Side-chain swaps in a minibinder against a DUF5133 domain-containing protein

The starting design was a helical minibinder of 88 residues that rested its first and fourth helices against a DUF5133 domain-containing protein from Actinomycetes. All structures and effects described here came from computed predictions, not from measurement.

Target sequence: MTSVVLLPAKAVVSRQLDEYRAWERLLVADPADRVVRTHFENTAYTLCVLMGECTARAAAEAAERYLRPRTTRRPRPAPSRSRPAPDPRGR

Starting binder sequence: SKRLQFVNIIKHLLKAVKDFRGDKIARKVIRKARKVLRNIGKVSDEEFLKELNDLISTFEKLVKKYPGNSKFKIILNLLKEEKKEYLA

Modelled complex:
């Protein structure tokens, strides 16, 4: 069964990751703004606390993996319209 | 268990408060944080919530005493957010 030590509430992780990404975008837009940098650093610390990681990059990656829906939803494209024969023929 | 949501936050609380051990309120916060971790799988939901609320209430006093400490504010907010989710 799950023996994972870390199980933060997904709603909390999602909100904090959104905050981190929002301030990251503002920091990219204005790297010298001390207020923006302070807010970014606070959101980075917050995410590290939630995810149990040592760096903001690792924490953000862990949060994204944790929030990721089930993979492999892409169906193999083999619709009936790709059949070589009937519909175009009957026609 | 859903109570494990608090473990990382409380561990970080203990790290952030460690250097404030000369402060009586900080020592109370440390004792209460350690109690929550010690009891995390051993008490009823009612007793867990009582201990968690007692920790939060005492930590709020420390946060007010040190308003320039952004880590205290962040940790307090995370505790409240996780409690809200625990009760939902």
């Amino acid at each position: 069964m799950t023996s994972v030590v870390l199980l933060p509430a997904k709603a909390v992780v999602s909100r904090q990751l959104d905050e981190y990404r929002a301030w990251e975008r503002l920091l990219v837009a204005d790297p010298a703004d001390r207020v923006v940098r302070t807010h970014f650093e606070n959101t980075a610390y917050t995410l590290c606390v939630l995810m149990g990681e040592c760096t903001a990059r690792a924490a953000a990656e862990a949060a994204e993996r944790y929030l990721r829906p089930r993979t492999t939803r892409r169906p193999r494209p083999a619709p009936s319209r790709s059949r070589p024969a009937p519909d175009p023929r009957g026609r | 268990s859903k109570r494990l949501q608090f473990v990382n936050i409380i561990k970080h609380l203990l790290k952030a408060v460690k250097d404030f051990r000369g402060d009586k309120i900080a020592r109370k916060v440390i004792r209460k944080a350690r109690k929550v971790l010690r009891n995390i799988g051993k008490v009823s939901d009612e007793e867990f919530l009582k201990e968690l609320n007692d920790l939060i209430s005492t930590f709020e006093k420390l946060v007010k005493k040190y308003p320039g400490n952004s880590k205290f504010k962040i940790i307090l907010n995370l505790l409240k957010e996780e409690k809200k989710e625990y009760l939902a």

On the binder's first helix, Q5 and N8 lay along the target loop from L6 to A9, while I9 and H12 met target V49. On the fourth helix, K71, I74 and L78 covered a target helix bearing N42, Y45, T46, V49 and L50. Three binder glutamates, E81, E82 and E85, sat around target A9 and V12, with E81 forming a salt bridge to target R15 and E82 a hydrogen bond to the backbone of A9. Each variant was made by swapping binder residues in the best design so far, called the reference, and was compared with it.

The interface with I75L was predicted to be better than that of the starting design. On the fourth helix, isoleucine had only grazed target Y45, whereas leucine packed against both Y45 and V49, although binder E81 lost touch with target V12. Leucine has the same size as isoleucine but branches farther from the backbone, which probably suited this hydrophobic patch. The variant became the reference.

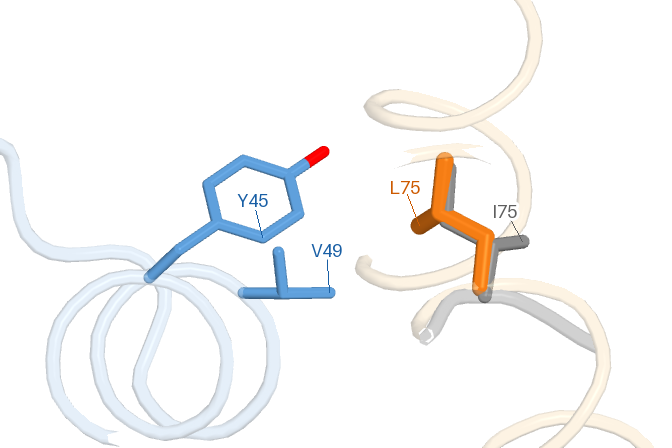
The I75L swap beside target Y45 and V49, with the old side chain in gray, the new one in orange and the target residues in blue. Here and below, any dashes link polar atoms that lie close in one sampled model; only those that persist from model to model count as bonds in the text.

Together, I9P and H12F were predicted to make the binder stick more tightly. Proline kept the contact that I9 had made with target V49. Histidine had also rested on V49 alone, but phenylalanine spread across target Y45, C48, V49 and G52. The wider nonpolar contact was a plausible source of the gain, although neither first-helix swap was tested separately. Both were carried forward.

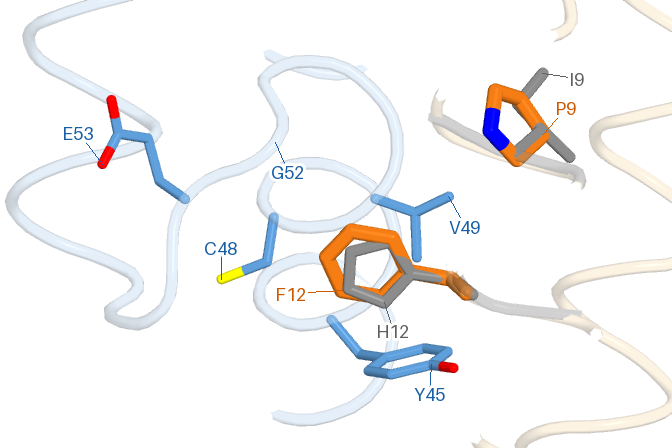
The H12F and I9P swaps with target Y45, C48, V49, G52 and E53.

The binder bearing N8L fell far short of the reference in the predictions. Asparagine, on the first helix, had lightly brushed target L6 and the stretch from V49 to G52, and with leucine the binder could not be placed reliably. Such faint contacts did not explain so large a loss.

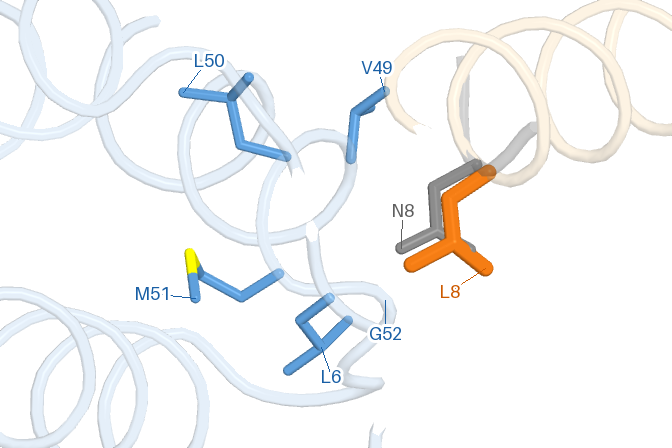
The N8L variant laid onto the earlier pose, near target L6 and V49 to G52.

The variant combining Q5L and L75E was expected to engage the target far less strongly than the reference. Binder Q5 had lain against target P8, and binder L75 against target Y45 and V49, but no dependable arrangement emerged for the variant. Burying a carboxylate on a hydrophobic patch is costly, which made L75E a likely cause, though the two effects could not be separated.

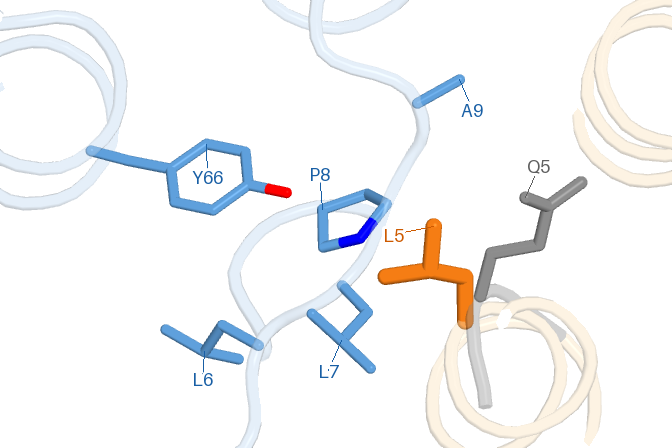
The Q5L swap, with the variant laid onto the earlier pose, near target L6, L7, P8 and A9.

With N8S, the computed interface was much worse than that of the reference. The light contacts of asparagine around target L6 and G52 gave way to an uncertain placement of the binder. Since both small, polar serine and hydrophobic leucine fared badly, the particular length and amide group of asparagine may have mattered.

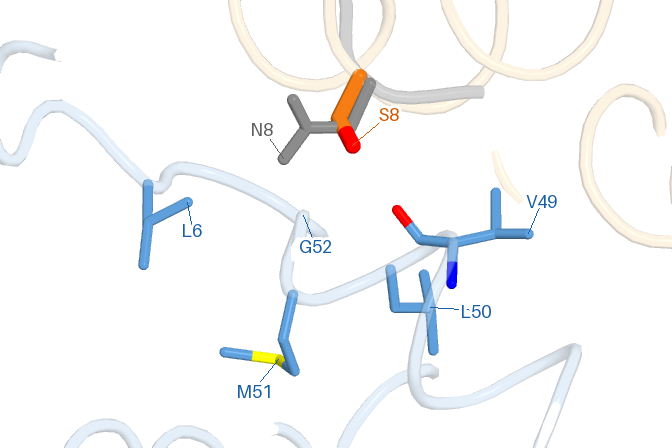
The N8S variant laid onto the earlier pose, beside target L6 and V49 to G52.

Put simply, Q5I left the predicted grip on the target about as it had been. The contact at this position moved from target P8 to L6, while binder L4 and N8 settled against target L6 and G52, respectively. Meanwhile, binder E81 lost its salt bridge to target R15, and binder E82 its hydrogen bond to target A9. The gains and losses may have cancelled, and the swap was not kept.

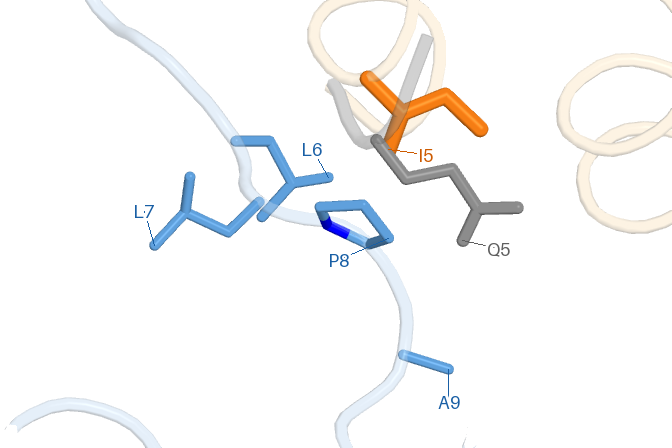
The Q5I swap with target L6, L7, P8 and A9.

The binder carrying I74K was predicted to underperform the reference by a wide margin. Isoleucine had fitted against target N42, Y45 and T46, whereas the lysine variant had no well-defined position on the target. A flexible, charged chain was probably a poor substitute for compact nonpolar packing.

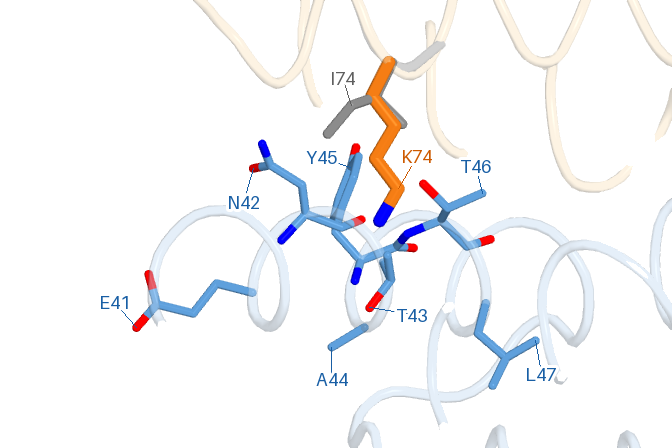
The I74K variant laid onto the earlier pose, against target residues E41 to L47.

The L75K variant engaged the target far less strongly than the reference did, as modelled. Leucine had covered target Y45 and V49, and with lysine no trustworthy complex was obtained. This single swap supported the suspicion raised by the L75E variant that a charge was unwelcome here.

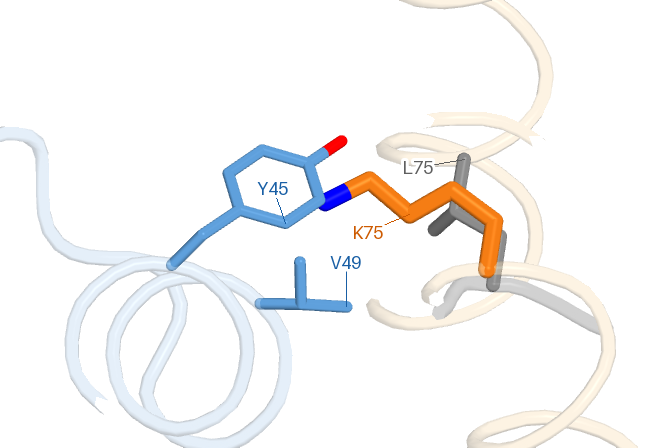
The L75K variant laid onto the earlier pose, beside target Y45 and V49.

For I74V, the predicted interface was worse than that of the reference. Valine reached the same target residues as isoleucine, namely N42, Y45 and T46. Being one carbon smaller, it presumably filled the space less completely, so keeping the same neighbors was no guarantee of an equal fit.

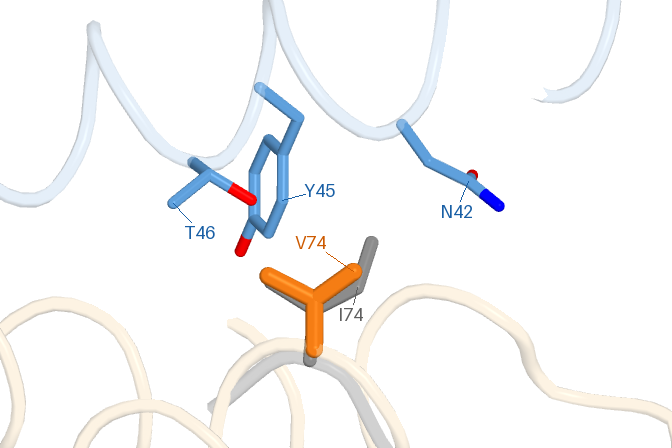
The I74V swap with target N42, Y45 and T46.

Pairing F12H with L75V was predicted to loosen the binder's hold greatly. The phenylalanine and leucine had both pressed on target Y45 and V49, from different helices, and the variant could not be positioned with any certainty. Histidine is more polar and valine shorter, so the pair probably weakened the cover of one patch from two sides, in unknown proportions.

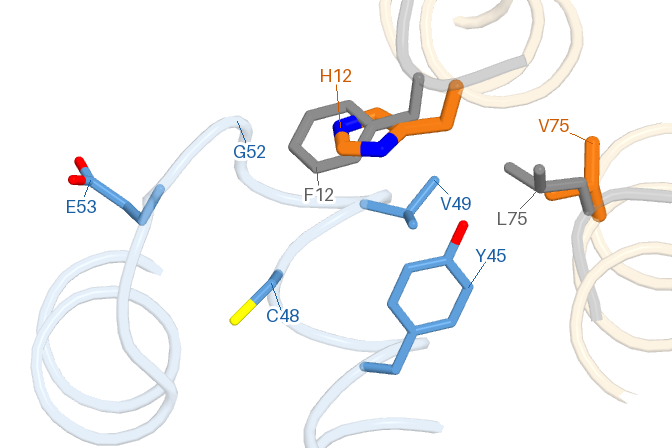
The F12H and L75V swaps with target Y45, C48, V49, G52 and E53.

The binder bearing E85K performed much like the reference in the predictions. Near the end of the fourth helix, glutamate had packed against target A9 and V12, while lysine only skimmed V12. Binder Q5 shifted from target P8 to L6, binder L78 left target L50, and the salt bridge from binder E81 to target R15 disappeared. The contacts did not show why these changes cost so little. The reference kept E85.

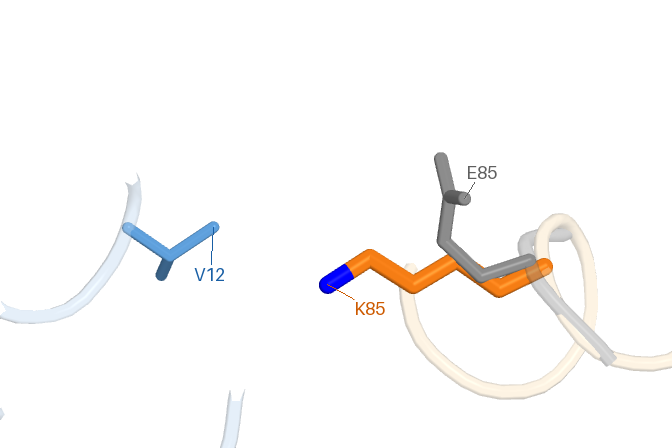
The E85K swap near target V12, with the old binder laid onto the new pose.

The L78Y variant was computed to engage the target much more weakly than the reference. On the fourth helix, leucine had nestled among target T46, V49 and L50, of which tyrosine retained V49 and L50. Binder Q5, P9 and I74 also lost their respective contacts with target P8, V49 and T46. Losses on both helices suggested that the bulky ring had nudged the binder out of place.

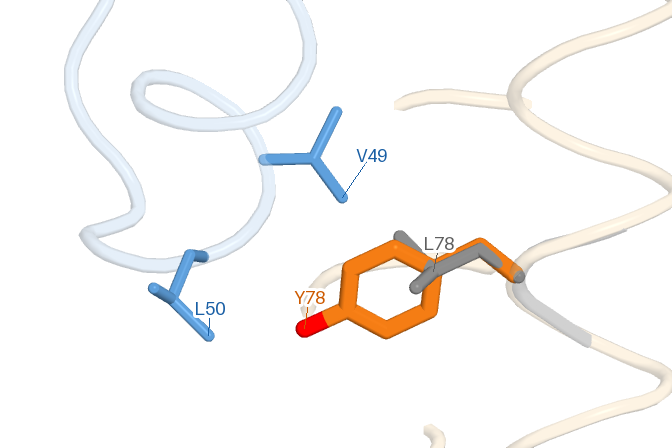
The L78Y swap beside target V49 and L50, with the old binder laid onto the new pose.

The modelled interface for A16M was poorer than that of the reference. Alanine, on the first helix, had been just within reach of target Y45, and methionine made no consistent contact with the target. The longer chain thus added no packing, although the reason for the decline was unclear.

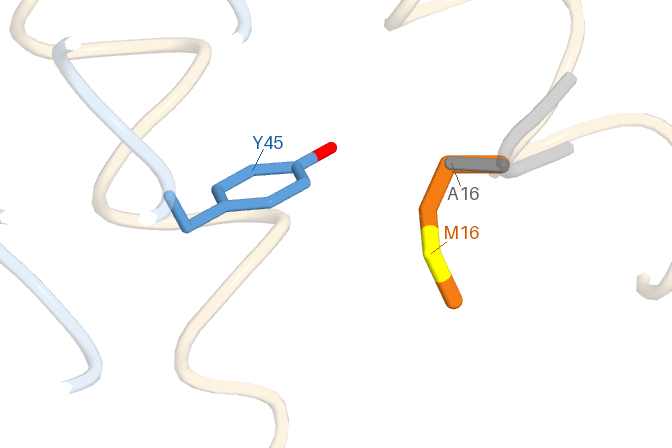
The A16M swap with target Y45.

In combination, F12M and E85K were expected to make the binder stick far less tightly. Binder F12 had spanned target Y45, C48, V49 and G52, and binder E85 had met target A9 and V12, but the variant's placement was unreliable. Because E85K alone had been about neutral, the loss pointed to removal of the aromatic ring, either by itself or together with the charge reversal.

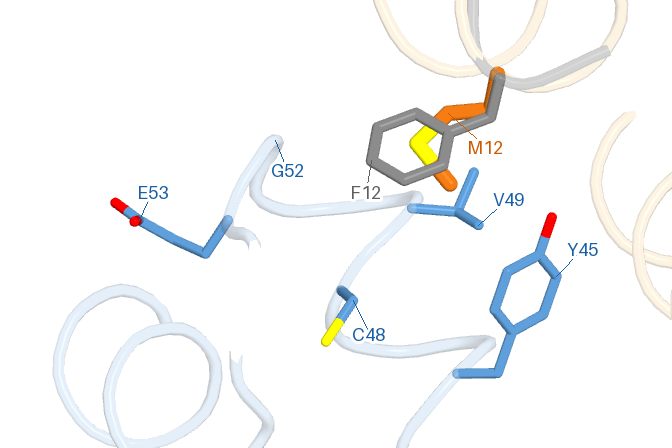
The F12M swap, with the variant laid onto the earlier pose, near target Y45, C48, V49, G52 and E53.

The binder with Q5A was predicted to outperform the reference. Alanine preserved the contact that glutamine had made with target P8, and on the fourth helix binder E82 gained packing against target V12. A methyl group was apparently enough to meet the proline ring, and shedding a long polar chain may have let the binder settle more comfortably. This variant became the reference.

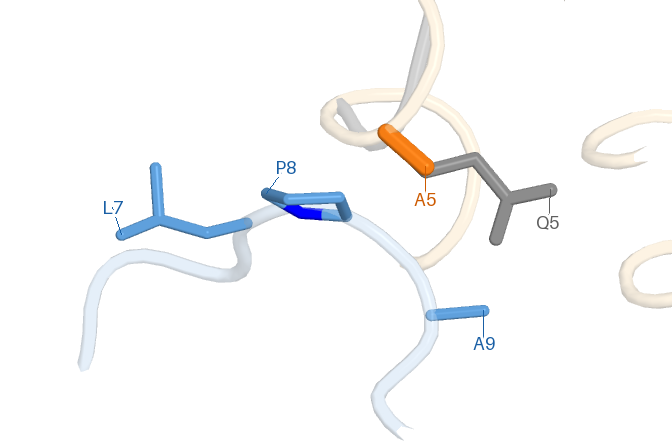
The Q5A swap with target L7, P8 and A9.

The E82N variant was predicted to engage the target far less strongly than the new reference. Glutamate had lain against target P8 and V12 and hydrogen-bonded to the backbone of A9, whereas asparagine held no lasting contact. Binder N8 gained packing on target G52, but binder E85 lost a salt bridge that it made to target R15 in the reference. The shorter, neutral side chain probably could not replace a carboxylate reaching to the target backbone.

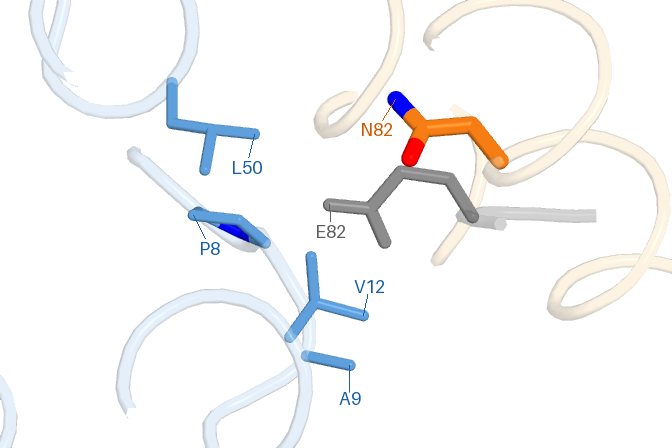
The E82N swap with target P8, A9, V12 and L50.

With L4Y and E85I together, the computed interface was far worse than that of the reference. On the first helix, leucine had packed against target L6, and tyrosine met target V4 instead. Isoleucine at binder position 85 still touched target A9 but could not form the salt bridge with R15. Either change, or both, could have caused the loss.

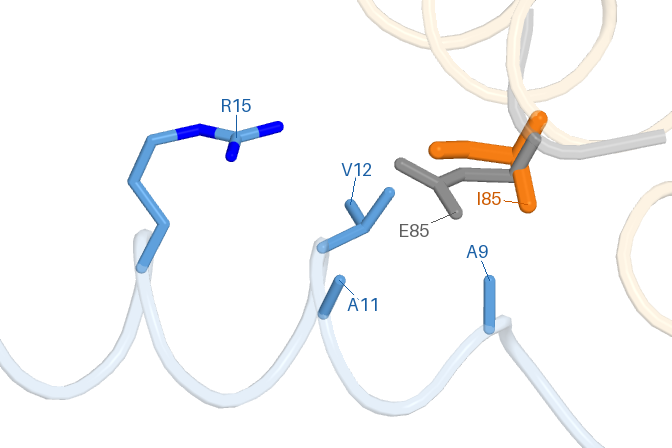
The E85I swap with target A9, A11, V12 and R15.

In plain terms, K71I was predicted to make the binder stick less tightly. Lysine and isoleucine both packed against target Y45 from the fourth helix, but in the variant binder F12 lost contact with target G52. The long, flexible lysine may have lain along the tyrosine ring more easily than a branched side chain could, and it was retained.

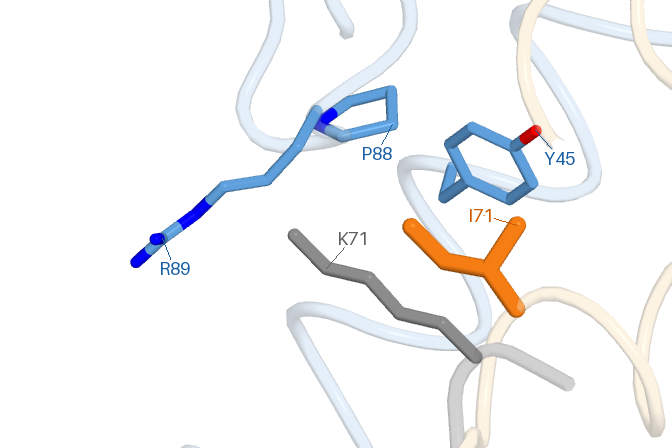
The K71I swap with target Y45, P88 and R89.

The best design overall carried Q5A, I9P, H12F and I75L. It was predicted to be far better than the starting design, and its interface was modelled with confidence.

Final binder sequence: SKRLAFVNPIKFLLKAVKDFRGDKIARKVIRKARKVLRNIGKVSDEEFLKELNDLISTFEKLVKKYPGNSKFKILLNLLKEEKKEYLA

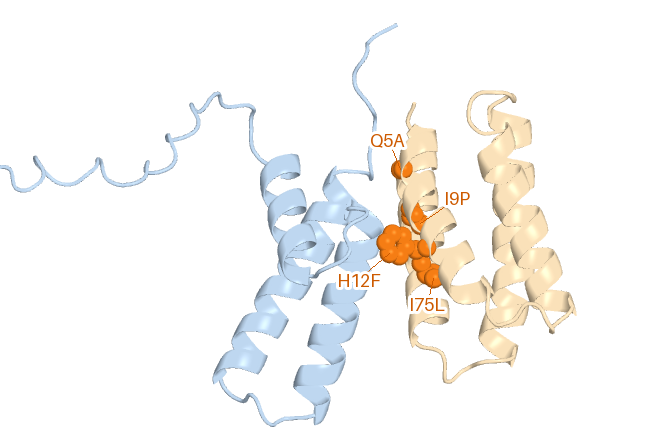
The whole final complex, with the target in pale blue, the binder in pale orange and the side chains that differ from the start as orange spheres.

The predictions favored a binder that covered the target surface around Y45 and V49 with closely fitted nonpolar side chains. This meant an aromatic phenylalanine at binder position 12, which arrived together with P9, along with isoleucine at 74 and leucines at 75 and 78. Beside this core, they preferred binder K71 to isoleucine, A16 to methionine, and N8 to either leucine or serine. Toward the target's N-terminal end, they favored a small alanine at binder position 5 against target P8, and a glutamate at 82 reaching the backbone of target A9. Binder E81 and E85 paired with target R15 in the best design, although lysine at 85 had been tolerated in an earlier reference. The changes to avoid, by these predictions, were a charge at binder position 74 or 75, a smaller side chain at 74, a bulky ring at 78, a shorter neutral residue at 82 and, probably, loss of the phenylalanine at 12.